# A nanobody against the helical face of a fungal cofilin

A methionine, with its flexible, sulfur-bearing side chain, stood amid the site on the target, the actin-binding protein cofilin from Basidiomycota. Around it lay helical nonpolar and basic residues, bordered by strands.

Target sequence: MYRLDRKSKYIIYAISDDSKEIVVEKVSEAQSYDDFLEDLPSGSCRYAVYDFEYCAEETEGKRNKLCFFTWSPDDAKIKNKMVYAASKRALREALVGIALEIQGTDASEVAYQTVLEKALKR

Starting nanobody: EVQLVESGGGLVQPGGSLRLSCAASGGTPGGYFMGWFRQAPGKEREFVAAINPSGGSTAYADSVKGRFTISADNSKNTAYLQMNSLKPEDTAVYYCAKHDGDRDVDWGQGTLVTVSS

Folding the sequences together gives this model.
Amino acid sequence: MYRLDRKSKYIIYAISDDSKEIVVEKVSEAQSYDDFLEDLPSGSCRYAVYDFEYCAEETEGKRNKLCFFTWSPDDAKIKNKMVYAASKRALREALVGIALEIQGTDASEVAYQTVLEKALKR
Amino acid sequence: EVQLVESGGGLVQPGGSLRLSCAASGGTPGGYFMGWFRQAPGKEREFVAAINPSGGSTAYADSVKGRFTISADNSKNTAYLQMNSLKPEDTAVYYCAKHDGDRDVDWGQGTLVTVSS
């Protein structure tokens, strides 16, 4: 299950406790970016896909870009960081339609404004 | 731009020892980890050991804990894996890995370790 359906806003993925597979930890319909950020834990890595909504200059409509997040907080353990880094490609290759990739080790790197700035660059 | 060269693989009898080396050239400071993964035929690549060369912190897979020791020589930009009490199930291609925090993992080409009588 690698695509958001029409009701989902984001998916959180984790690597299983035995480090053998990537699993869906959460699928959420929450519309607030802050709700998404609360699902990125301290001390533990995750991947995520988020349907990022923003306004482009000079359009009245909103735009969406699928964002792939690699969350690797500075206080995560070495094994956790290395296993997630090594497994990233397998998940990324299974995802279709990703427009932006965001790598975050702290809140500033995944902040709304940081992602917005990347979404607006061409 | 980061290049990793492994060495030290070979054929060894059960109970034997090998020492793997991974020399890195290029790369960026900070957020730096070096480590080893291995892949046996027909199996997925699995974590073996990692080290943060700056602080010396280490981690090991349960299957190798107490038998393998990872170390680093920062002056040579090199990580080592001392493998003692080798078992047939340790047979695999061993890959060096380097991770700079916010980049993809860089991989070496692999070195074959065969544990067989």

The methionine, target Met82, initially met binder Phe33 in CDR1, Ala50 in CDR2 and framework Phe37, while CDR3 reached target Ala85, Ala86 and Lys88. Numbering runs sequentially along each chain, following no antibody scheme. All structures and binding changes were computed, not measured. Each round applied swaps to the best design so far, called the reference.

## Round 1: p.Ala50Trp

The binder was changed by p.Ala50Trp, where alanine had rested against target Ile78 and Met82. What followed for predicted binding was severe impairment. No reliable pose emerged, probably because an indole could not fit where a methyl had sat. The starting design remained the reference.

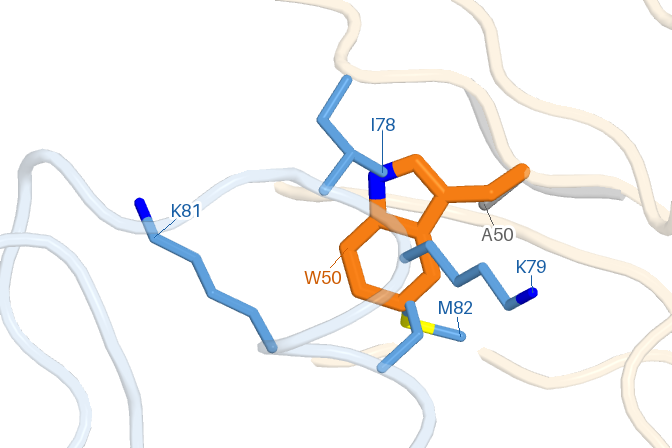
The p.Ala50Trp variant is laid onto the earlier pose, with the old side chain gray, the new one orange and target Ile78, Lys79, Lys81 and Met82 blue. Here and below, any dashes link polar atoms that lie close in one sampled model; the text counts only contacts that most of the models share.

## Round 2: p.Ala50Asp and p.Ala59Tyr

In CDR2, Ala50 had touched target Ile78 and Met82, and Ala59 target Lys79. The variant with aspartate and tyrosine was predicted to bind far less tightly than the reference and was dropped. It could not be placed with confidence. Burying a charge or crowding the helix may have been responsible.

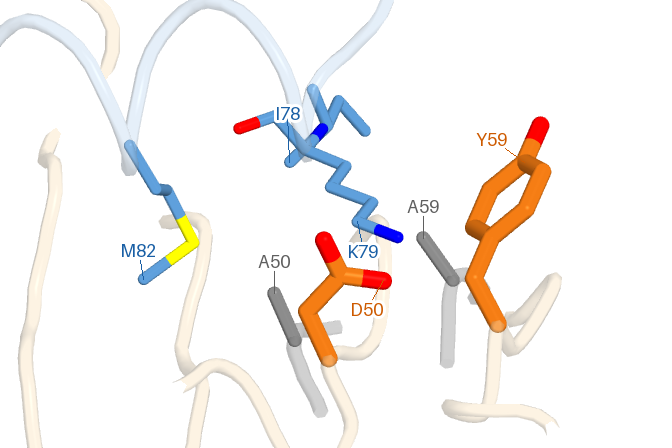
The swaps p.Ala50Asp and p.Ala59Tyr appear with target Ile78, Lys79 and Met82.

## Round 3: p.Asp102Phe and p.Asp104Tyr

In CDR3, Asp102 had grazed target Gln103, and Asp104 had formed a salt bridge with target Lys88. The model estimated that these aromatic swaps greatly diminished binding, so the reference stood. Without a dependable pose, neither swap could be singled out.

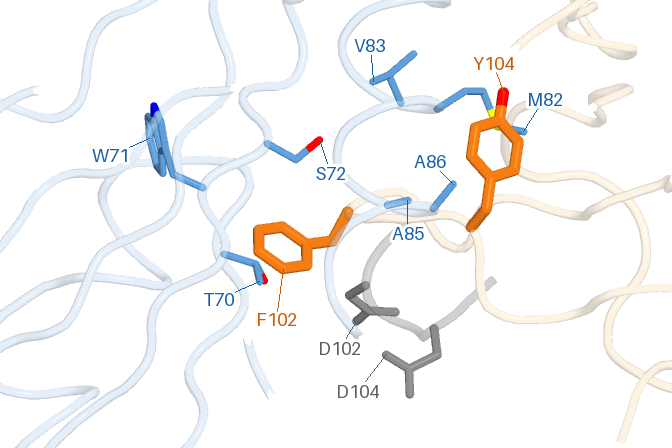
The swaps p.Asp102Phe and p.Asp104Tyr are overlaid on the earlier pose, with target Thr70, Trp71, Met82 and Ala85.

## Round 4: p.Arg103Leu and p.Val105Trp

Binder Arg103 had brushed target Gln103, while Val105, also in CDR3, had covered target Ala85 and Ala86. For the leucine and tryptophan pair, predicted binding was much lower, and both were discarded. The pose was uncertain; tryptophan may have been too bulky so near the helix.

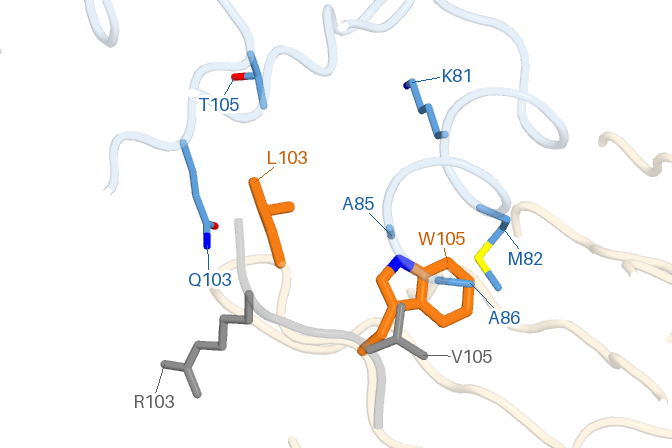
The swaps p.Arg103Leu and p.Val105Trp are overlaid on the earlier pose, with target Met82, Ala85, Ala86 and Gln103.

## Round 5: p.Ser57Trp and p.Ala59Tyr

In CDR2, Ser57 had skimmed target Ile78, and Ala59 had leaned on target Lys79. With both made aromatic, the predicted binding outlook was strongly negative, and the reference held. No credible pose formed. Both designs containing Tyr59 fared badly, suggesting limited room, although that swap was never tested alone.

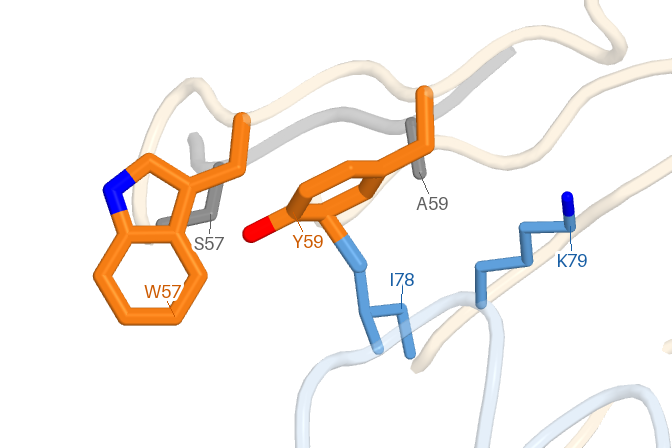
The swaps p.Ser57Trp and p.Ala59Tyr appear with target Ile78 and Lys79.

## Round 6: p.Gly30Ser and p.Asp102Tyr

Gly30 in CDR1 had lacked a steady partner, and binder Asp102 had only grazed target Gln103. The serine and tyrosine variant was compared with the reference. Its predicted binding was judged better, and it became the reference. Ser30 made no lasting contact, while Tyr102 lightly touched target Gln103 and Glu109. Such faint contacts did not explain the gain.

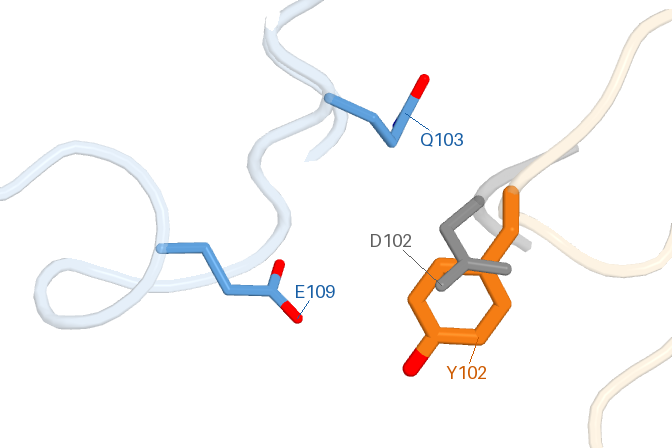
The swap p.Asp102Tyr appears with target Gln103 and Glu109.

## Round 7: p.Gly101Asp

The binder was changed by p.Gly101Asp in CDR3, where glycine had made a backbone hydrogen bond to target Gln103. Predicted binding was enhanced, and the swap was kept. The bond persisted, but the new carboxylate lay near target Asp74, normally an unfavorable pairing. The contacts offered no explanation, though replacing glycine may have steadied the loop.

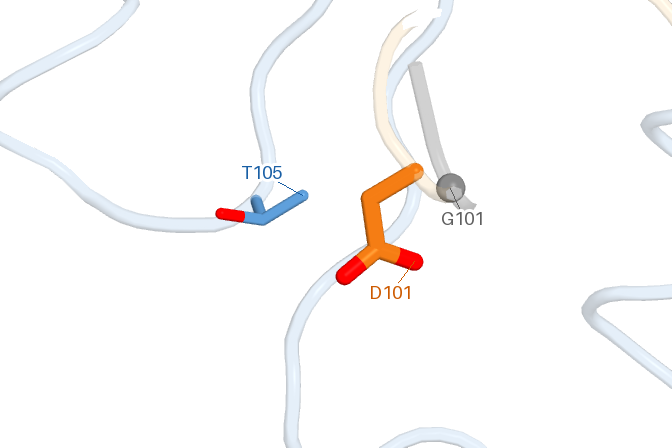
The swap p.Gly101Asp appears with target Thr105.

## Round 8: p.Gly35Arg and p.Asp101Phe

Gly35 in CDR1 had just reached target Met82, and binder Asp101 had held the backbone bond to target Gln103. The arginine and phenylalanine variant was predicted to bind much less tightly than the reference and was set aside. Its pose was unresolved. Arginine may have forced bulk and charge against the methionine, though phenylalanine could also have contributed.

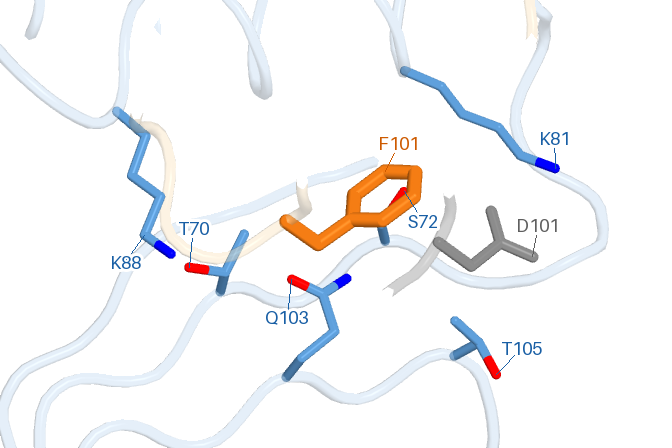
The swap p.Asp101Phe is overlaid on the earlier pose, with target Ser72, Lys81, Gln103 and Thr105.

## Round 9: p.Gly35Leu

Binder Gly35, at the edge of target Met82, was next swapped alone. The model estimated that leucine sharply diminished binding, and glycine stayed. Again no trustworthy pose emerged. Since even a nonpolar replacement fared badly, the likely obstacle was size or a backbone need for glycine.

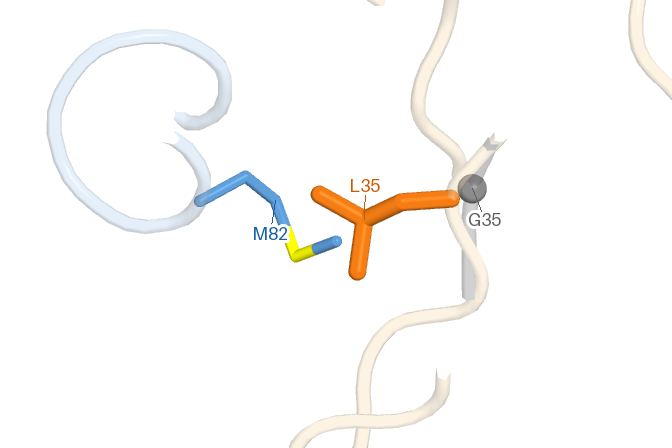
The swap p.Gly35Leu is overlaid on the earlier pose beside target Met82.

## Round 10: p.His99Lys and p.Asp104Glu

In CDR3, His99 had lain against target Met82 and Ala85, and Asp104 had paired with target Lys88. For the lysine and glutamate swaps, predicted binding was steady, and neither was adopted. Lys99 kept the same partners, plausibly through its methylene chain, whereas Glu104 scarcely reached Lys88. The salt bridge therefore seemed dispensable, unless the swaps offset each other.

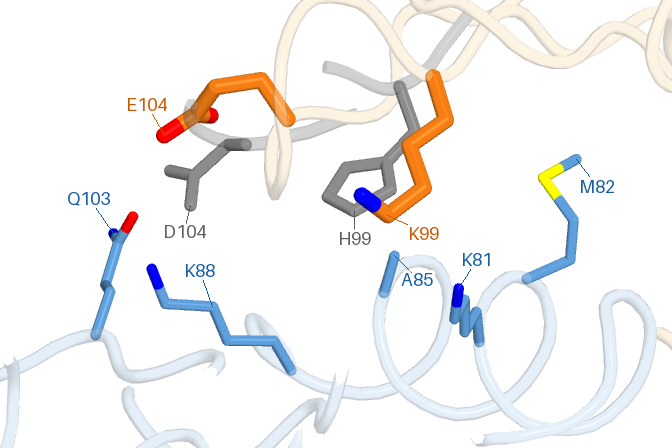
The swaps p.His99Lys and p.Asp104Glu appear with target Met82, Ala85 and Lys88.

## Round 11: p.Phe33Leu and p.Arg103Gly

Binder Phe33 had nestled among target Ile78, Lys81 and Met82, while binder Arg103 by now had no stable contact. With leucine and glycine, the predicted binding outlook was positive, and both were carried forward.

Leu33 retained the ring's partners, and Gly103 made a backbone hydrogen bond to target Gln103. Elsewhere, binder Phe47 gained target Met82, binder Ala59 gained target Ile78, and binder Tyr102 formed a backbone hydrogen bond to target Lys88. The smaller residues may together have let the surfaces settle closer.

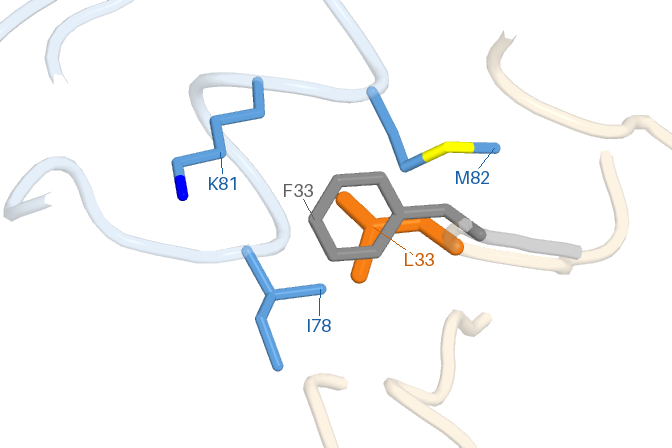
The swap p.Phe33Leu appears with target Ile78, Lys81 and Met82.

## Round 12: p.Leu33Ile and p.Thr58Ile

Binder Leu33 had contacted target Ile78, Lys81 and Met82, and Thr58 in CDR2 had brushed Ile78. Set against the reference, the double isoleucine variant was judged equivalent in predicted binding and was not retained. Both positions kept their contacts, and binder Ala50 regained target Ile78. Either branched isomer apparently suited position 33.

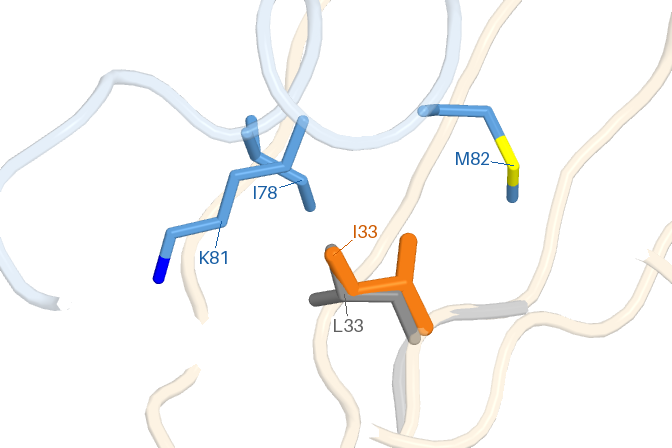
The swap p.Leu33Ile appears with target Ile78, Lys81 and Met82.

## Round 13: p.Leu33Trp and p.His99Tyr

The binder was changed by enlarging Leu33 and His99, which had both touched target Met82. What followed for predicted binding was impairment, leaving the reference in place.

Trp33 held only target Ile78, while Tyr99 spread across target Ile78, Lys81, Met82 and Ala85 and hydrogen-bonded to Ser72. Binder Phe37 gained target Val83, but binder Phe47 lost Met82, and binder Ala59 lost both its partners. The larger rings probably displaced neighboring parts of the interface.

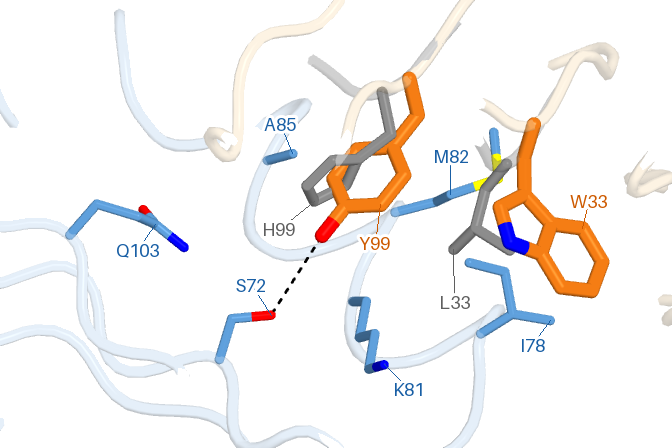
The swaps p.Leu33Trp and p.His99Tyr appear with target Ser72, Ile78, Lys81, Met82 and Ala85.

## Round 14: p.Gly103Leu and p.Asp104Glu

Binder Gly103 had hydrogen-bonded to target Gln103, and binder Asp104 had lain against target Lys88 in a salt bridge. The leucine and glutamate variant was predicted to bind about as tightly as the reference, which stayed. Leu103 rested on Gln103, and Glu104 paired with target Arg89 instead, apparently an even trade.

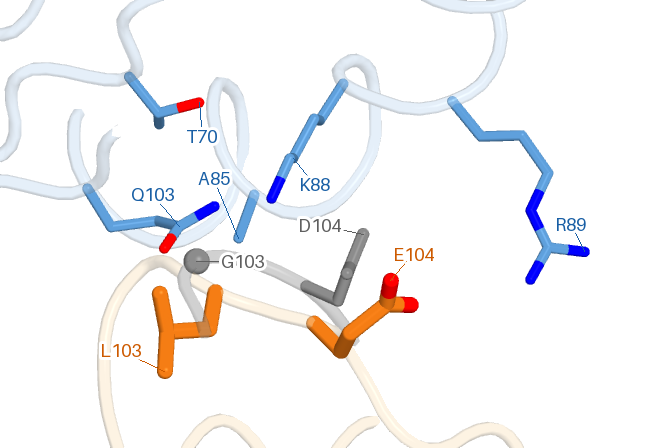
The swaps p.Gly103Leu and p.Asp104Glu appear with target Lys88, Arg89 and Gln103.

## Round 15: p.Ser54Arg and p.Asp104Tyr

Ser54 in CDR2 had no regular partner, and binder Asp104 still paired with target Lys88. The model estimated that arginine and tyrosine boosted binding, and both entered the reference.

Arg54 found no steady contact. Tyr104 lay against target Lys88, Arg89 and Glu101 and hydrogen-bonded to that glutamate. A phenol can cover the aliphatic stems of charged residues while offering a hydroxyl, making it the likelier contributor, though it was not isolated. The same swap had featured in the heavy loss of round 3, so context evidently mattered.

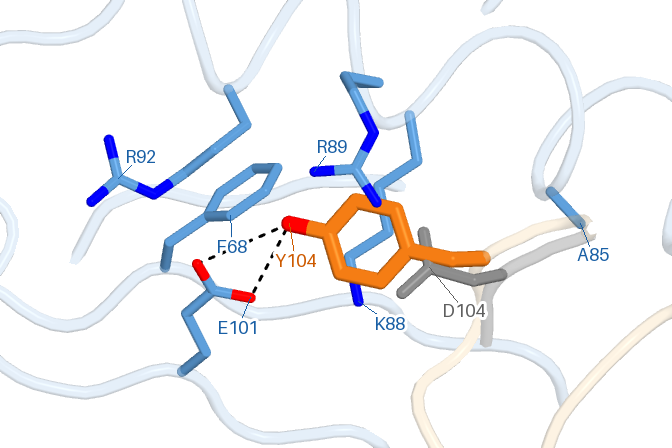
The swap p.Asp104Tyr appears with target Phe68, Lys88, Arg89, Arg92 and Glu101.

## Round 16: p.Pro29Ser and p.Val105Leu

Pro29 in CDR1 had made no consistent contact, and binder Val105 had covered target Ala85 and Ala86. For serine and leucine, predicted binding was steady, and the reference was unchanged. Ser29 stayed unengaged, while Leu105 additionally reached target Met82. Modest growth seemed tolerated there, without evident benefit.

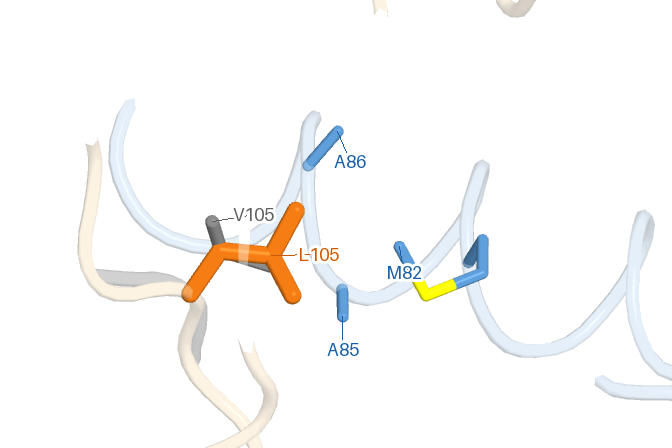
The swap p.Val105Leu appears with target Met82, Ala85 and Ala86.

## Round 17: p.Ser57Leu and p.Gly103Trp

Binder Ser57 had skimmed target Ile78, and binder Gly103 now lightly touched target Ala85, Lys88 and Gln103. With leucine and tryptophan, the predicted binding outlook was strongly negative, and neither was kept. Leu57 settled on Ile78, while Trp103 met Gln103 and made a backbone hydrogen bond to Lys88. However, binder Tyr104 lost its packing against target Glu101, suggesting that the indole disturbed its neighbor.

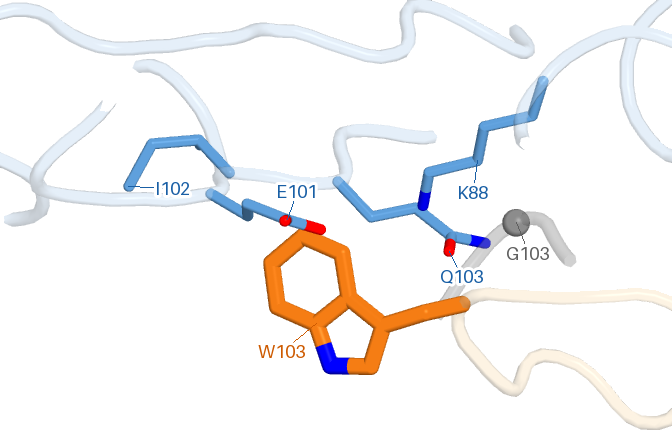
The swap p.Gly103Trp appears with target Lys88, Glu101, Ile102 and Gln103.

## Round 18: p.Gly103Leu

Binder Gly103, grazing target Ala85, Lys88 and Gln103, was swapped alone for leucine. Against the reference, the variant's predicted binding was judged worse, and glycine remained. Leu103 pressed on Gln103 and made a backbone hydrogen bond to Lys88, so contacts did not explain the loss. Since leucine had been tolerated beside Glu104, glycine's smallness or flexibility may have mattered especially beside Tyr104.

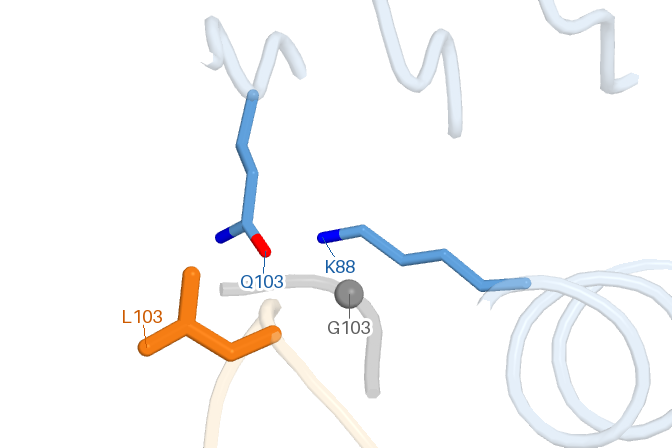
The swap p.Gly103Leu appears with target Lys88 and Gln103.

## The resulting design

The best design overall came from round 15: EVQLVESGGGLVQPGGSLRLSCAASGGTPSGYLMGWFRQAPGKEREFVAAINPRGGSTAYADSVKGRFTISADNSKNTAYLQMNSLKPEDTAVYYCAKHDDYGYVDWGQGTLVTVSS

It carried p.Gly30Ser, p.Phe33Leu, p.Ser54Arg, p.Gly101Asp, p.Asp102Tyr, p.Arg103Gly and p.Asp104Tyr. Its interface was modelled with confidence, and its predicted binding was far better than that of the starting design.

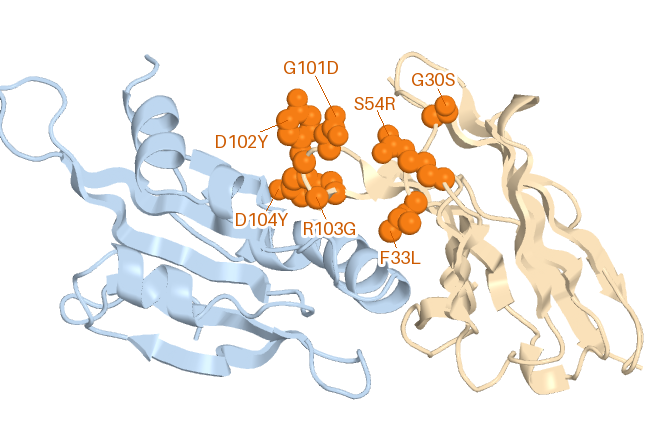
The whole final complex shows the target in pale blue, the binder in pale orange and the side chains that differ from the start as orange spheres.

## What this target wanted from a binder

The predictions favored a compact, largely nonpolar cover over target Ile78, Met82, Ala85 and Ala86. On the binder, framework Phe37, Phe47 and Trp107, never varied, supplied aromatic surfaces. Leucine or isoleucine suited position 33, histidine or lysine position 99, and valine or leucine position 105.

Along CDR3, the predictions favored aspartate at 101, tyrosine at 102, glycine at 103 and, at 104, a tyrosine spanning target Lys88, Arg89 and Glu101. Of these, only the aspartate and glycine were supported by single swaps.

They argued against bulky replacements for binder Gly35 or Ala50 and, less directly, against charge at 50 or large rings at 33, 59, 99, 103 and 105. Additional contacts often brought no predicted gain, and the favored designs kept small residues where the surfaces appeared to approach most closely.